A surface that mixes opposite charges with exposed hydrophobic groups poses an awkward problem: a binder must cover the nonpolar side chains and satisfy the charged ones without setting like beside like. The target here, a DUF3024 domain-containing protein from Pseudonocardia thermophila, offered such a site, with arginines, carboxylates, leucines and aromatic rings spread over strands and loops.

Target sequence: MSMVLAEEVRRRVAQWCAAQVSGVERRHRQVGYTVRGEVVTIADRRAPRYPELSTSWTSEPLVQLRLEDPAAGRWVAYRPGAEEGTWEPAGRSGEDPVALLDDVLAATR

The binder was an antibody Fv, numbered here sequentially along each chain, and it began as: VH: QVQLQESGPGLVKPSQTLSLTCTVSAYSITSVSLWNWIRQHPGKGLEWIGYIVENGKTAYNPSLKSRVTISRDTSKNQFSLKLSSVTAADTAVYYCARFREYPSGFSWGQGTTLTVSS VL: DIQMTQSPSSLSASVGDRVTITCRASQNIDNDLAWYQQKPGKVPKPLIYSADSLQSGVPSRFSGSGSGTDFTLTISSLQPEDVATYFCHQSYSKLFTFGAGTKLELK

Co-folded model of the target and the binder:
Amino acid sequence: MSMVLAEEVRRRVAQWCAAQVSGVERRHRQVGYTVRGEVVTIADRRAPRYPELSTSWTSEPLVQLRLEDPAAGRWVAYRPGAEEGTWEPAGRSGEDPVALLDDVLAATR
Amino acid sequence: QVQLQESGPGLVKPSQTLSLTCTVSAYSITSVSLWNWIRQHPGKGLEWIGYIVENGKTAYNPSLKSRVTISRDTSKNQFSLKLSSVTAADTAVYYCARFREYPSGFSWGQGTTLTVSS
Amino acid sequence: DIQMTQSPSSLSASVGDRVTITCRASQNIDNDLAWYQQKPGKVPKPLIYSADSLQSGVPSRFSGSGSGTDFTLTISSLQPEDVATYFCHQSYSKLFTFGAGTKLELK
Repeated sequence: MSMVLAEEVRRRVAQWCAAQVSGVERRHRQVGYTVRGEVVTIADRRAPRYPELSTSWTSEPLVQLRLEDPAAGRWVAYRPGAEEGTWEPAGRSGEDPVALLDDVLAATR
Repeated sequence: QVQLQESGPGLVKPSQTLSLTCTVSAYSITSVSLWNWIRQHPGKGLEWIGYIVENGKTAYNPSLKSRVTISRDTSKNQFSLKLSSVTAADTAVYYCARFREYPSGFSWGQGTTLTVSS
Repeated sequence: DIQMTQSPSSLSASVGDRVTITCRASQNIDNDLAWYQQKPGKVPKPLIYSADSLQSGVPSRFSGSGSGTDFTLTISSLQPEDVATYFCHQSYSKLFTFGAGTKLELK
């Protein structure tokens, strides 16, 4: 089973995330990703607004991609659910996870 | 989507301590956020009371600071307001609210009316 | 302590009118200003964040502008359901403050 396929997806997702935030803005905002098996989660992270109160960055989930048909290379998109840490179908799928990220986020705006 | 519900006695006598609790669901109070108390006097605007941060630190309205304590119980996913030495001037609708960073803004509880009367 | 001066305190306008409400901060607050709508008997509802960004689900007739100390909420064409009190809120300081509110009535 191909570590090359998972690594290429990770690289493309990482590049997509980096492109969402300008160089100057990166001091205070990042678009981050995590990979757990065949699940990719995208979050908007922001620096603490009042550093004397908190040093923790916020992490607001944006979208989750799941490779649900590995043989067909089909990714399915999910948006944040009503409860923290839950996900619900976004109604979008495709073979290109980066194009799917653009598609899902454009549809929510 | 965070849900917040205030609970408390409804009526408090002058000089007593007002005590309100906010029960939070669908979101953990240990997640990075500001957990606020805000009140609205009859027919008036909004007055910020204070908040507790996810790490337990607090910030209070300077005009109320000497009488205010905000605390939390993470095991019950609740945070609470105590306002000491109340007078009729403390009669208001009290809201708990989460302030989030992005998009920045409040998610409000339903509000609970507290009356200070003999 | 940052004071938020909101004007006017009340106004009446007709359906279709352009309505402008202002909020002035006692010191620079960058764009850390939000607008809220509160209908009678209801909890406040977010309209604008970061001075000029429209909250999801808010009608496009609402807009915000300004930075620094002077901020404006505009309703381009007043509708009957816009009868409410409007509040500004600053989050520049860790010590939050609200404007006193603007009561908007239909004439």

Binding was never measured; all structures and effects described came from structure prediction.

Initially, heavy CDR1 lay against target E83 and E84, heavy CDR2 against target E52 to S54, and heavy CDR3 against target R46, R49, T58 and E60. The light chain met target R49, Y50, E52 and L53. Each round mutated the parent, the best design so far, and was judged against it.

Round 1 combined heavy N to V at position 55, heavy E to F at position 101 and light K to Y at position 94. Predicted binding was weaker. The original residues had supplied a hydrogen bond to the target L53 backbone and salt bridges to target R49 and E52, respectively. Losing these polar groups may have mattered, but the mutant could not be placed reliably.

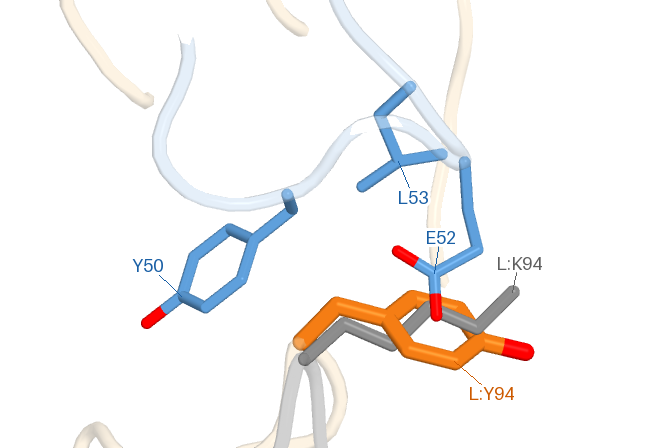
Light K to Y at position 94, with the old side chain gray, the new one orange, and target Y50, E52 and L53 blue. These views use one predicted model apiece and draw its polar contacts as dashes; a bond that most other predictions lack is treated as absent in the text.

Round 2 changed heavy Y to W at position 27, Y to R at position 51 and E to N at position 54, plus light D to F at position 32. The result was a large predicted loss. In the parent, heavy Y51 rested against target L53 and light D32 paired with target R49. Their replacements seemed chemically mismatched, although no dependable structure emerged to confirm this.

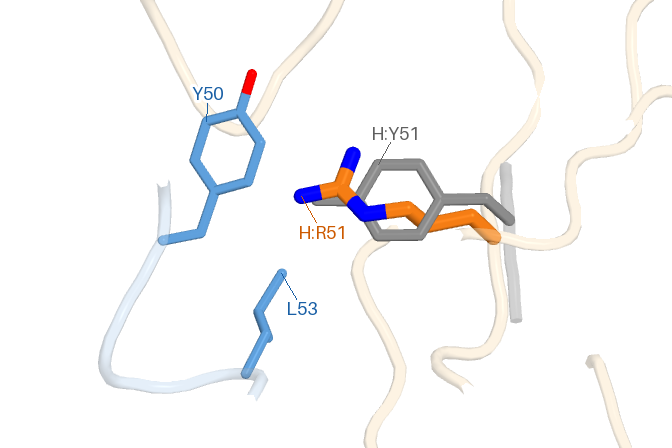
Heavy Y to R at position 51, beside target Y50 and L53.

Round 3 made four heavy mutations: A to G at position 26, L to F at position 34, Y to V at position 51 and Y to L at position 102. The set was predicted to be damaging. These positions had touched target E83, Y50, L53 and R46, respectively. Altered shapes perhaps spoiled the fit, but the new geometry was uncertain.

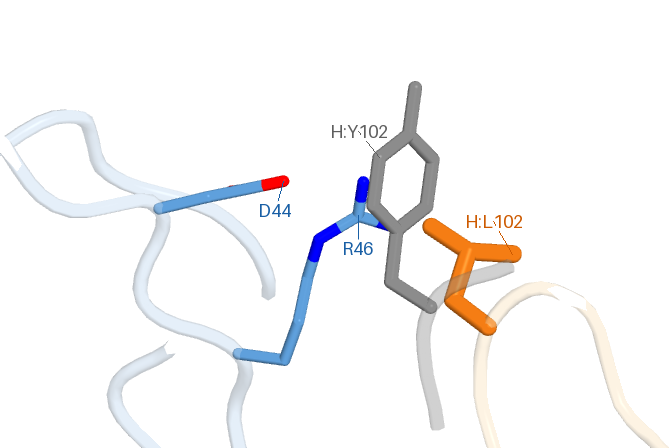
Heavy Y to L at position 102, with target D44 and R46.

Round 4 joined heavy S to D at position 31 and F to P at position 99 with light Q to E at position 55 and S to A at position 91. Predicted binding was much weaker. Heavy S31 had hydrogen-bonded to target E84, which aspartate might repel, and proline might distort heavy CDR3. Without a trustworthy model, both ideas remained conjecture.

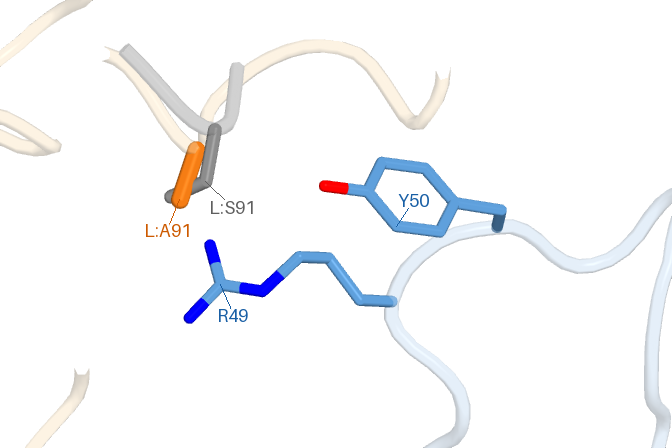
Light S to A at position 91, overlaid on the parent's pose near target R49 and Y50.

Round 5 introduced heavy S to N at position 28, E to S at position 54 and K to L at position 57, with light K to R at position 94. This was predicted to weaken binding greatly. The old residues had made polar contacts with target E84, S54 and E52. The mutant's placement was unresolved, so the cause could not be traced.

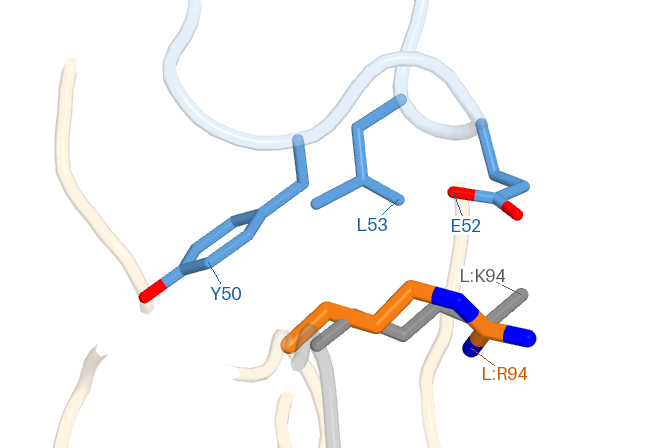
Light K to R at position 94, with target Y50, E52 and L53.

In round 6, heavy E to N at position 101 was predicted to be advantageous. Glutamate had formed a salt bridge with target R49. Asparagine hydrogen-bonded to that arginine and to the target A47 backbone, while still touching target T58. Light S91 gained a hydrogen bond to target R49, though light K94 lost its salt bridge. An amide can both donate and accept hydrogen bonds, which may have compensated for the missing charge. This design became the parent.

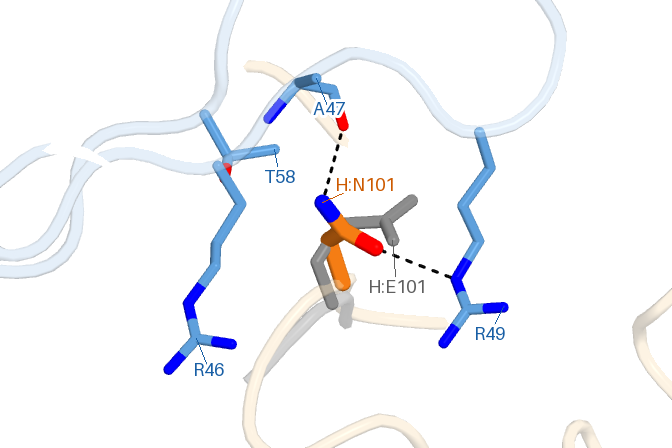
Heavy E to N at position 101, among target R46, A47, R49 and T58.

Round 7, heavy Y to L at position 27, gave a predicted loss. Tyrosine had lain against target E84, whereas leucine only grazed it. Heavy A26 also lost its hold on target E83 and E84, and heavy R98 its salt bridge to target E60. The smaller side chain apparently loosened the fit in this parent, even though light K94 regained its salt bridge.

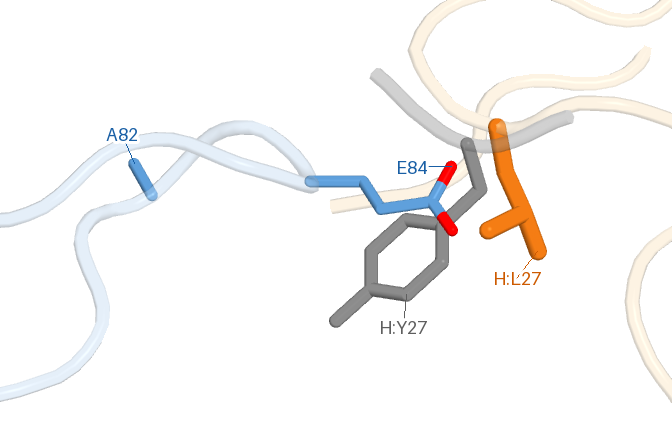
Heavy Y to L at position 27, near target A82 and E84.

In round 8, heavy A to L at position 26 was predicted to strengthen binding. Both residues touched target E83 and made a main-chain hydrogen bond with the target E84 backbone. Leucine may have covered the loop more fully, but the contacts offered no clear explanation. The mutation was carried forward.

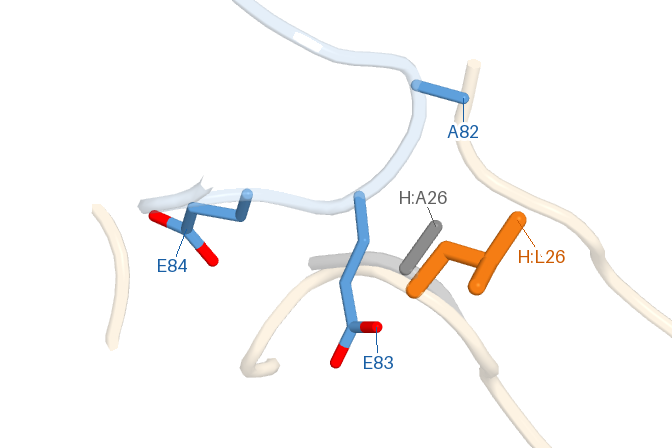
Heavy A to L at position 26, beside target A82, E83 and E84.

Round 9 changed heavy P to R at position 103, and predicted binding was far weaker. Proline had made no lasting target contact; arginine brought positive charge close to target R29 and R46. Heavy N101 lost hydrogen bonds to target A47 and R49, and heavy R98 its salt bridge, suggesting that repulsion in this arrangement disturbed the loop.

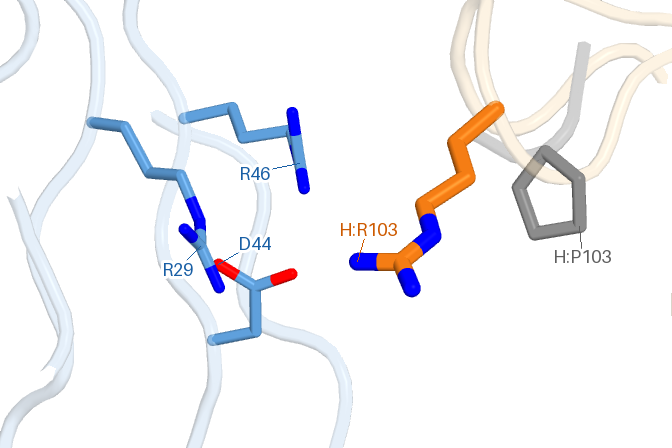
Heavy P to R at position 103, with target R29, D44 and R46.

In round 10, light S to L at position 91 was predicted to be tolerated, with essentially no change. A hydrogen bond to target R49 gave way to packing against it, perhaps an even exchange, and the backbone hydrogen bond to target Y50 survived. The parent was retained.

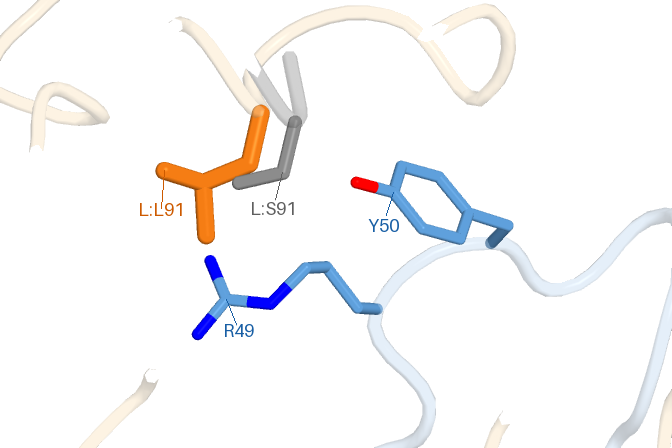
Light S to L at position 91, beside target R49 and Y50.

Round 11 combined heavy S to R at position 28, L to W at position 34, R to N at position 98 and Y to E at position 102. Together they were predicted to be damaging. Heavy E102 formed a salt bridge with target R46, and heavy W34 reached target R49 as well as Y50. However, heavy position 98 lost its salt bridge to target E60, and heavy V53 left target L53. Such losses may have outweighed the additions.

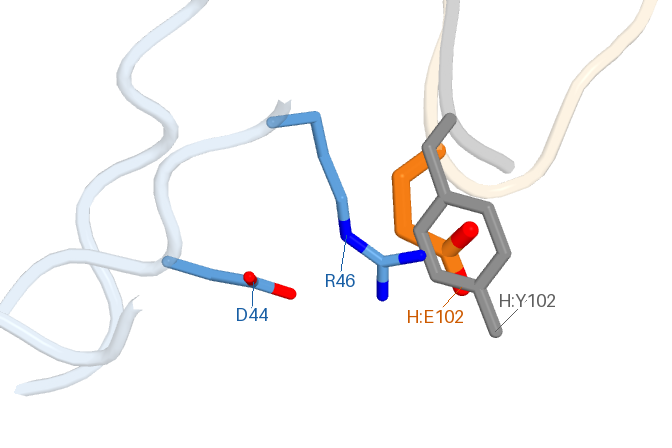
Heavy Y to E at position 102, with target D44 and R46.

Round 12 brought together heavy N to E at position 101, P to R at position 103 and G to A at position 105, with light S to L at position 91. The combination gave a predicted gain and became the parent. Heavy E101 restored the salt bridge to target R49, against which light L91 packed. Heavy Y102 moved from target R46 to E60 and L62, and heavy R100 replaced heavy R98 as the partner of target E60.

Heavy R103 now merely brushed target T108 and R109, while heavy A105 made no persistent contact. A rearranged CDR3 plausibly escaped the repulsion inferred in round 9, but no single mutation could take the credit.

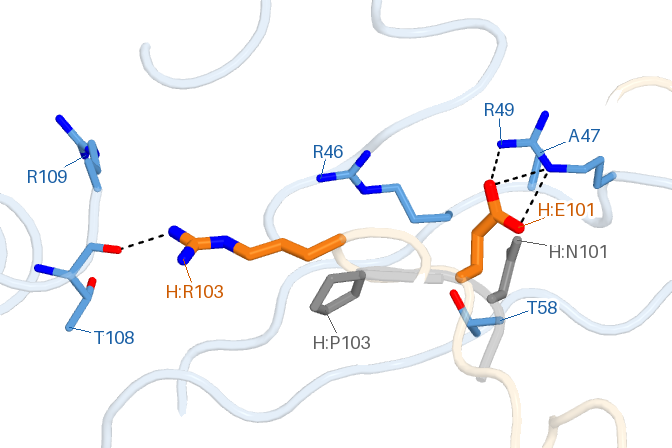
Heavy N to E at position 101 and P to R at position 103, with target R46, A47, R49, T58, T108 and R109.

Round 13, heavy V to N at position 32, left predicted binding about the same. Valine had touched target S56 and T58, and asparagine kept only the latter, suggesting that the serine contact mattered little. The mutation was not kept.

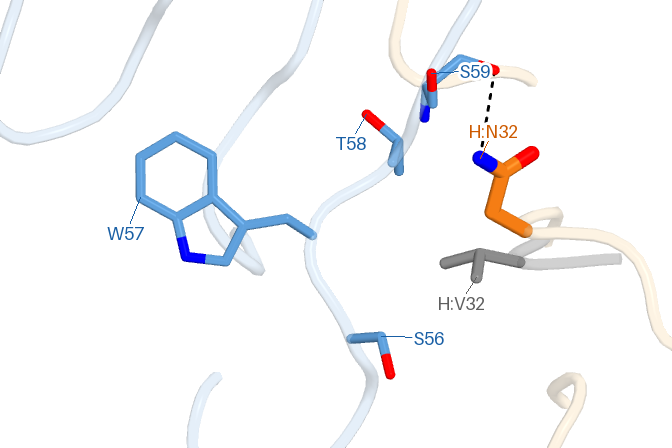
Heavy V to N at position 32, alongside target S56, W57, T58 and S59.

Round 14 changed heavy Y to L at position 27, S to H at position 33 and R to S at position 100. Predicted binding was stronger, and all three were carried forward. Unlike in round 7, heavy L27 stayed against target E84. Heavy position 33 still made no sustained contact, and heavy position 100 gave up its salt bridge to target E60. The contacts did not explain the gain.

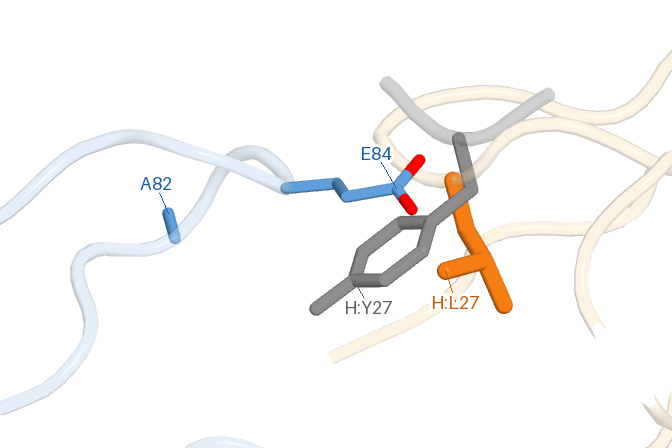
Heavy Y to L at position 27, with target A82 and E84.

Round 15 combined heavy L to H at position 26, N to S at position 55 and Y to H at position 102. A large predicted loss followed. Heavy H26 added a hydrogen bond to target E83, and heavy S55 preserved the one to the target L53 backbone. Heavy H102 hydrogen-bonded to target D44 and T58 but lacked tyrosine's contact with target L62, while heavy S31 lost its bond to target E84. Burying polar groups costs hydration, which the new bonds may not have repaid.

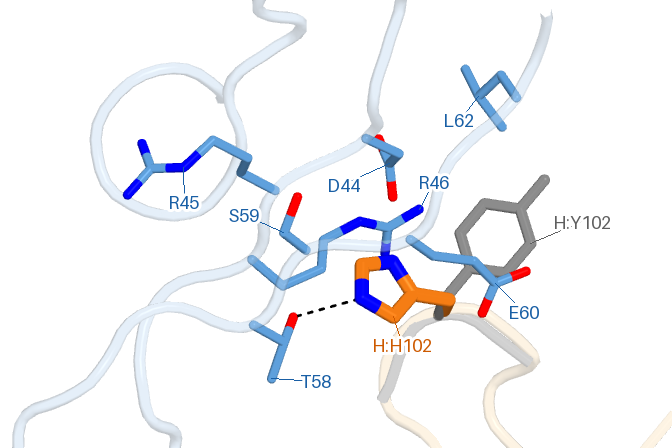
Heavy Y to H at position 102, among target D44, R46, T58, E60 and L62.

In round 16, light D to N at position 32 was predicted to weaken binding. Its salt bridge to target R49 became a hydrogen bond, and heavy E101 also lost its salt bridge to that arginine. Since aspartate and asparagine are similar in size, charge was probably the important property.

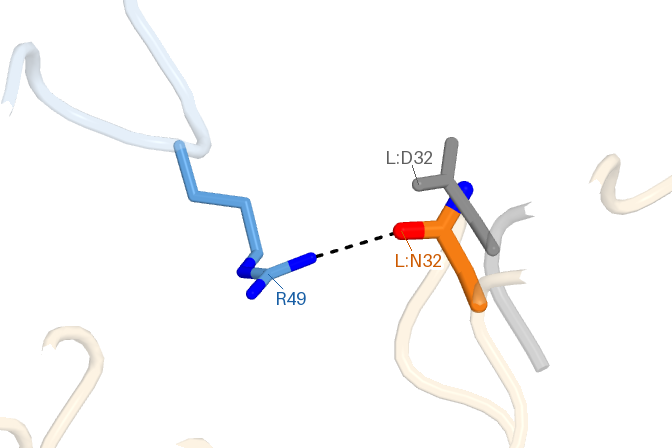
Light D to N at position 32, beside target R49.

Round 17, heavy Y to D at position 102, was predicted to be severely damaging. Tyrosine had lain across target D44, E60 and L62. Aspartate touched only target E60, setting carboxylate beside carboxylate, and heavy Q1 lost its main-chain bond to target A82. Repulsion and reduced packing probably both contributed.

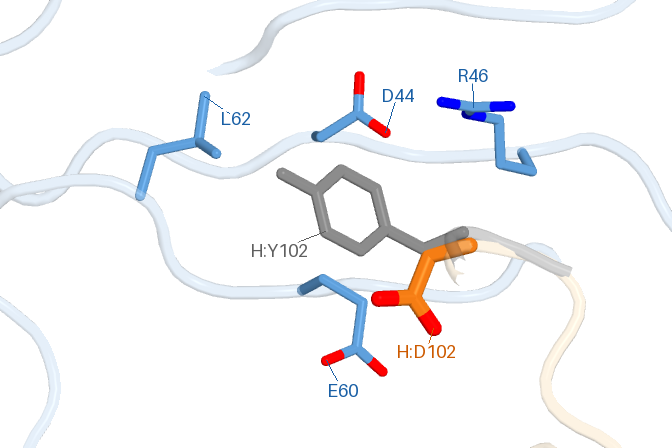
Heavy Y to D at position 102, with target D44, R46, E60 and L62.

Round 18 joined heavy E to Y at position 101 with light S to Y at position 93 and K to V at position 94. Predicted binding was much weaker. Heavy Y101 touched target R49 but could not form a salt bridge. Light Y93 lost the backbone hydrogen bond to target Y50, and light V94 no longer reached target E52. Nonpolar surface seemed a poor replacement for these interactions, though the individual effects were inseparable.

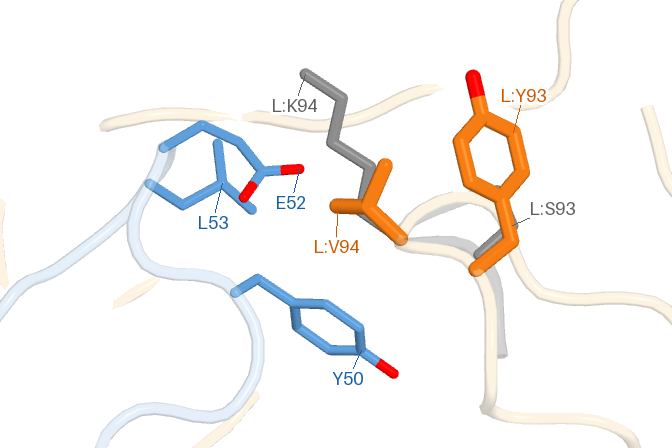
Light K to V at position 94 and S to Y at position 93, with target Y50, E52 and L53.

The best design came from round 14, with a confidently modelled interface and a large predicted gain over the start. It carried heavy L26, L27, H33, S100, R103 and A105 and light L91, with heavy E101 restored.

Final sequence: VH: QVQLQESGPGLVKPSQTLSLTCTVSLLSITSVHLWNWIRQHPGKGLEWIGYIVENGKTAYNPSLKSRVTISRDTSKNQFSLKLSSVTAADTAVYYCARFSEYRSAFSWGQGTTLTVSS VL: DIQMTQSPSSLSASVGDRVTITCRASQNIDNDLAWYQQKPGKVPKPLIYSADSLQSGVPSRFSGSGSGTDFTLTISSLQPEDVATYFCHQLYSKLFTFGAGTKLELK

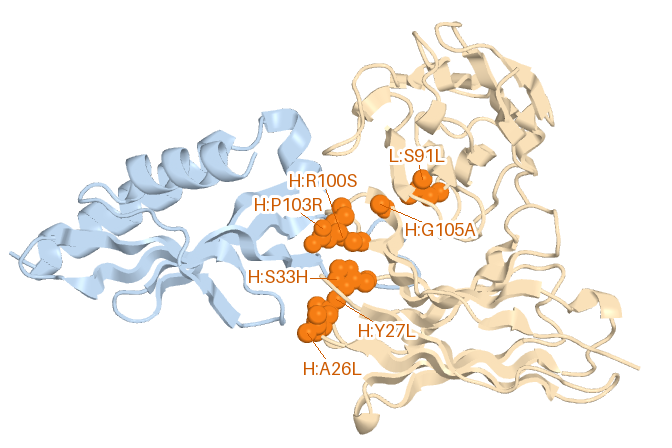
The final complex, with the target pale blue, the binder pale orange and side chains that differ from the start as orange spheres.

The predictions favored a binder that met target R49 with carboxylates at light 32 and heavy 101, although asparagine served at heavy 101 in an earlier parent. They favored tyrosine at heavy 102, spanning target D44, E60 and L62, and leucine over alanine at heavy 26, beside the target A82 to E84 loop, which heavy S31 and the binder's backbone held by hydrogen bonds. Target Y50 and L53 were covered by the rings of light F96 and heavy Y51 and the long side chains of light K94 and heavy K57, with the backbone at light 91 and 93 bonding to target Y50.

The predictions argued against neutralizing light D32, placing a carboxylate at heavy 102 next to target E60, or directing an arginine toward target R29 and R46. Heavy 32 and light 91 accepted both the polar and the nonpolar residues compared singly. Heavy L27 and R103, each a predicted loss alone, were favored only in combination with other mutations, so such residues are best judged together with the rest of their loops.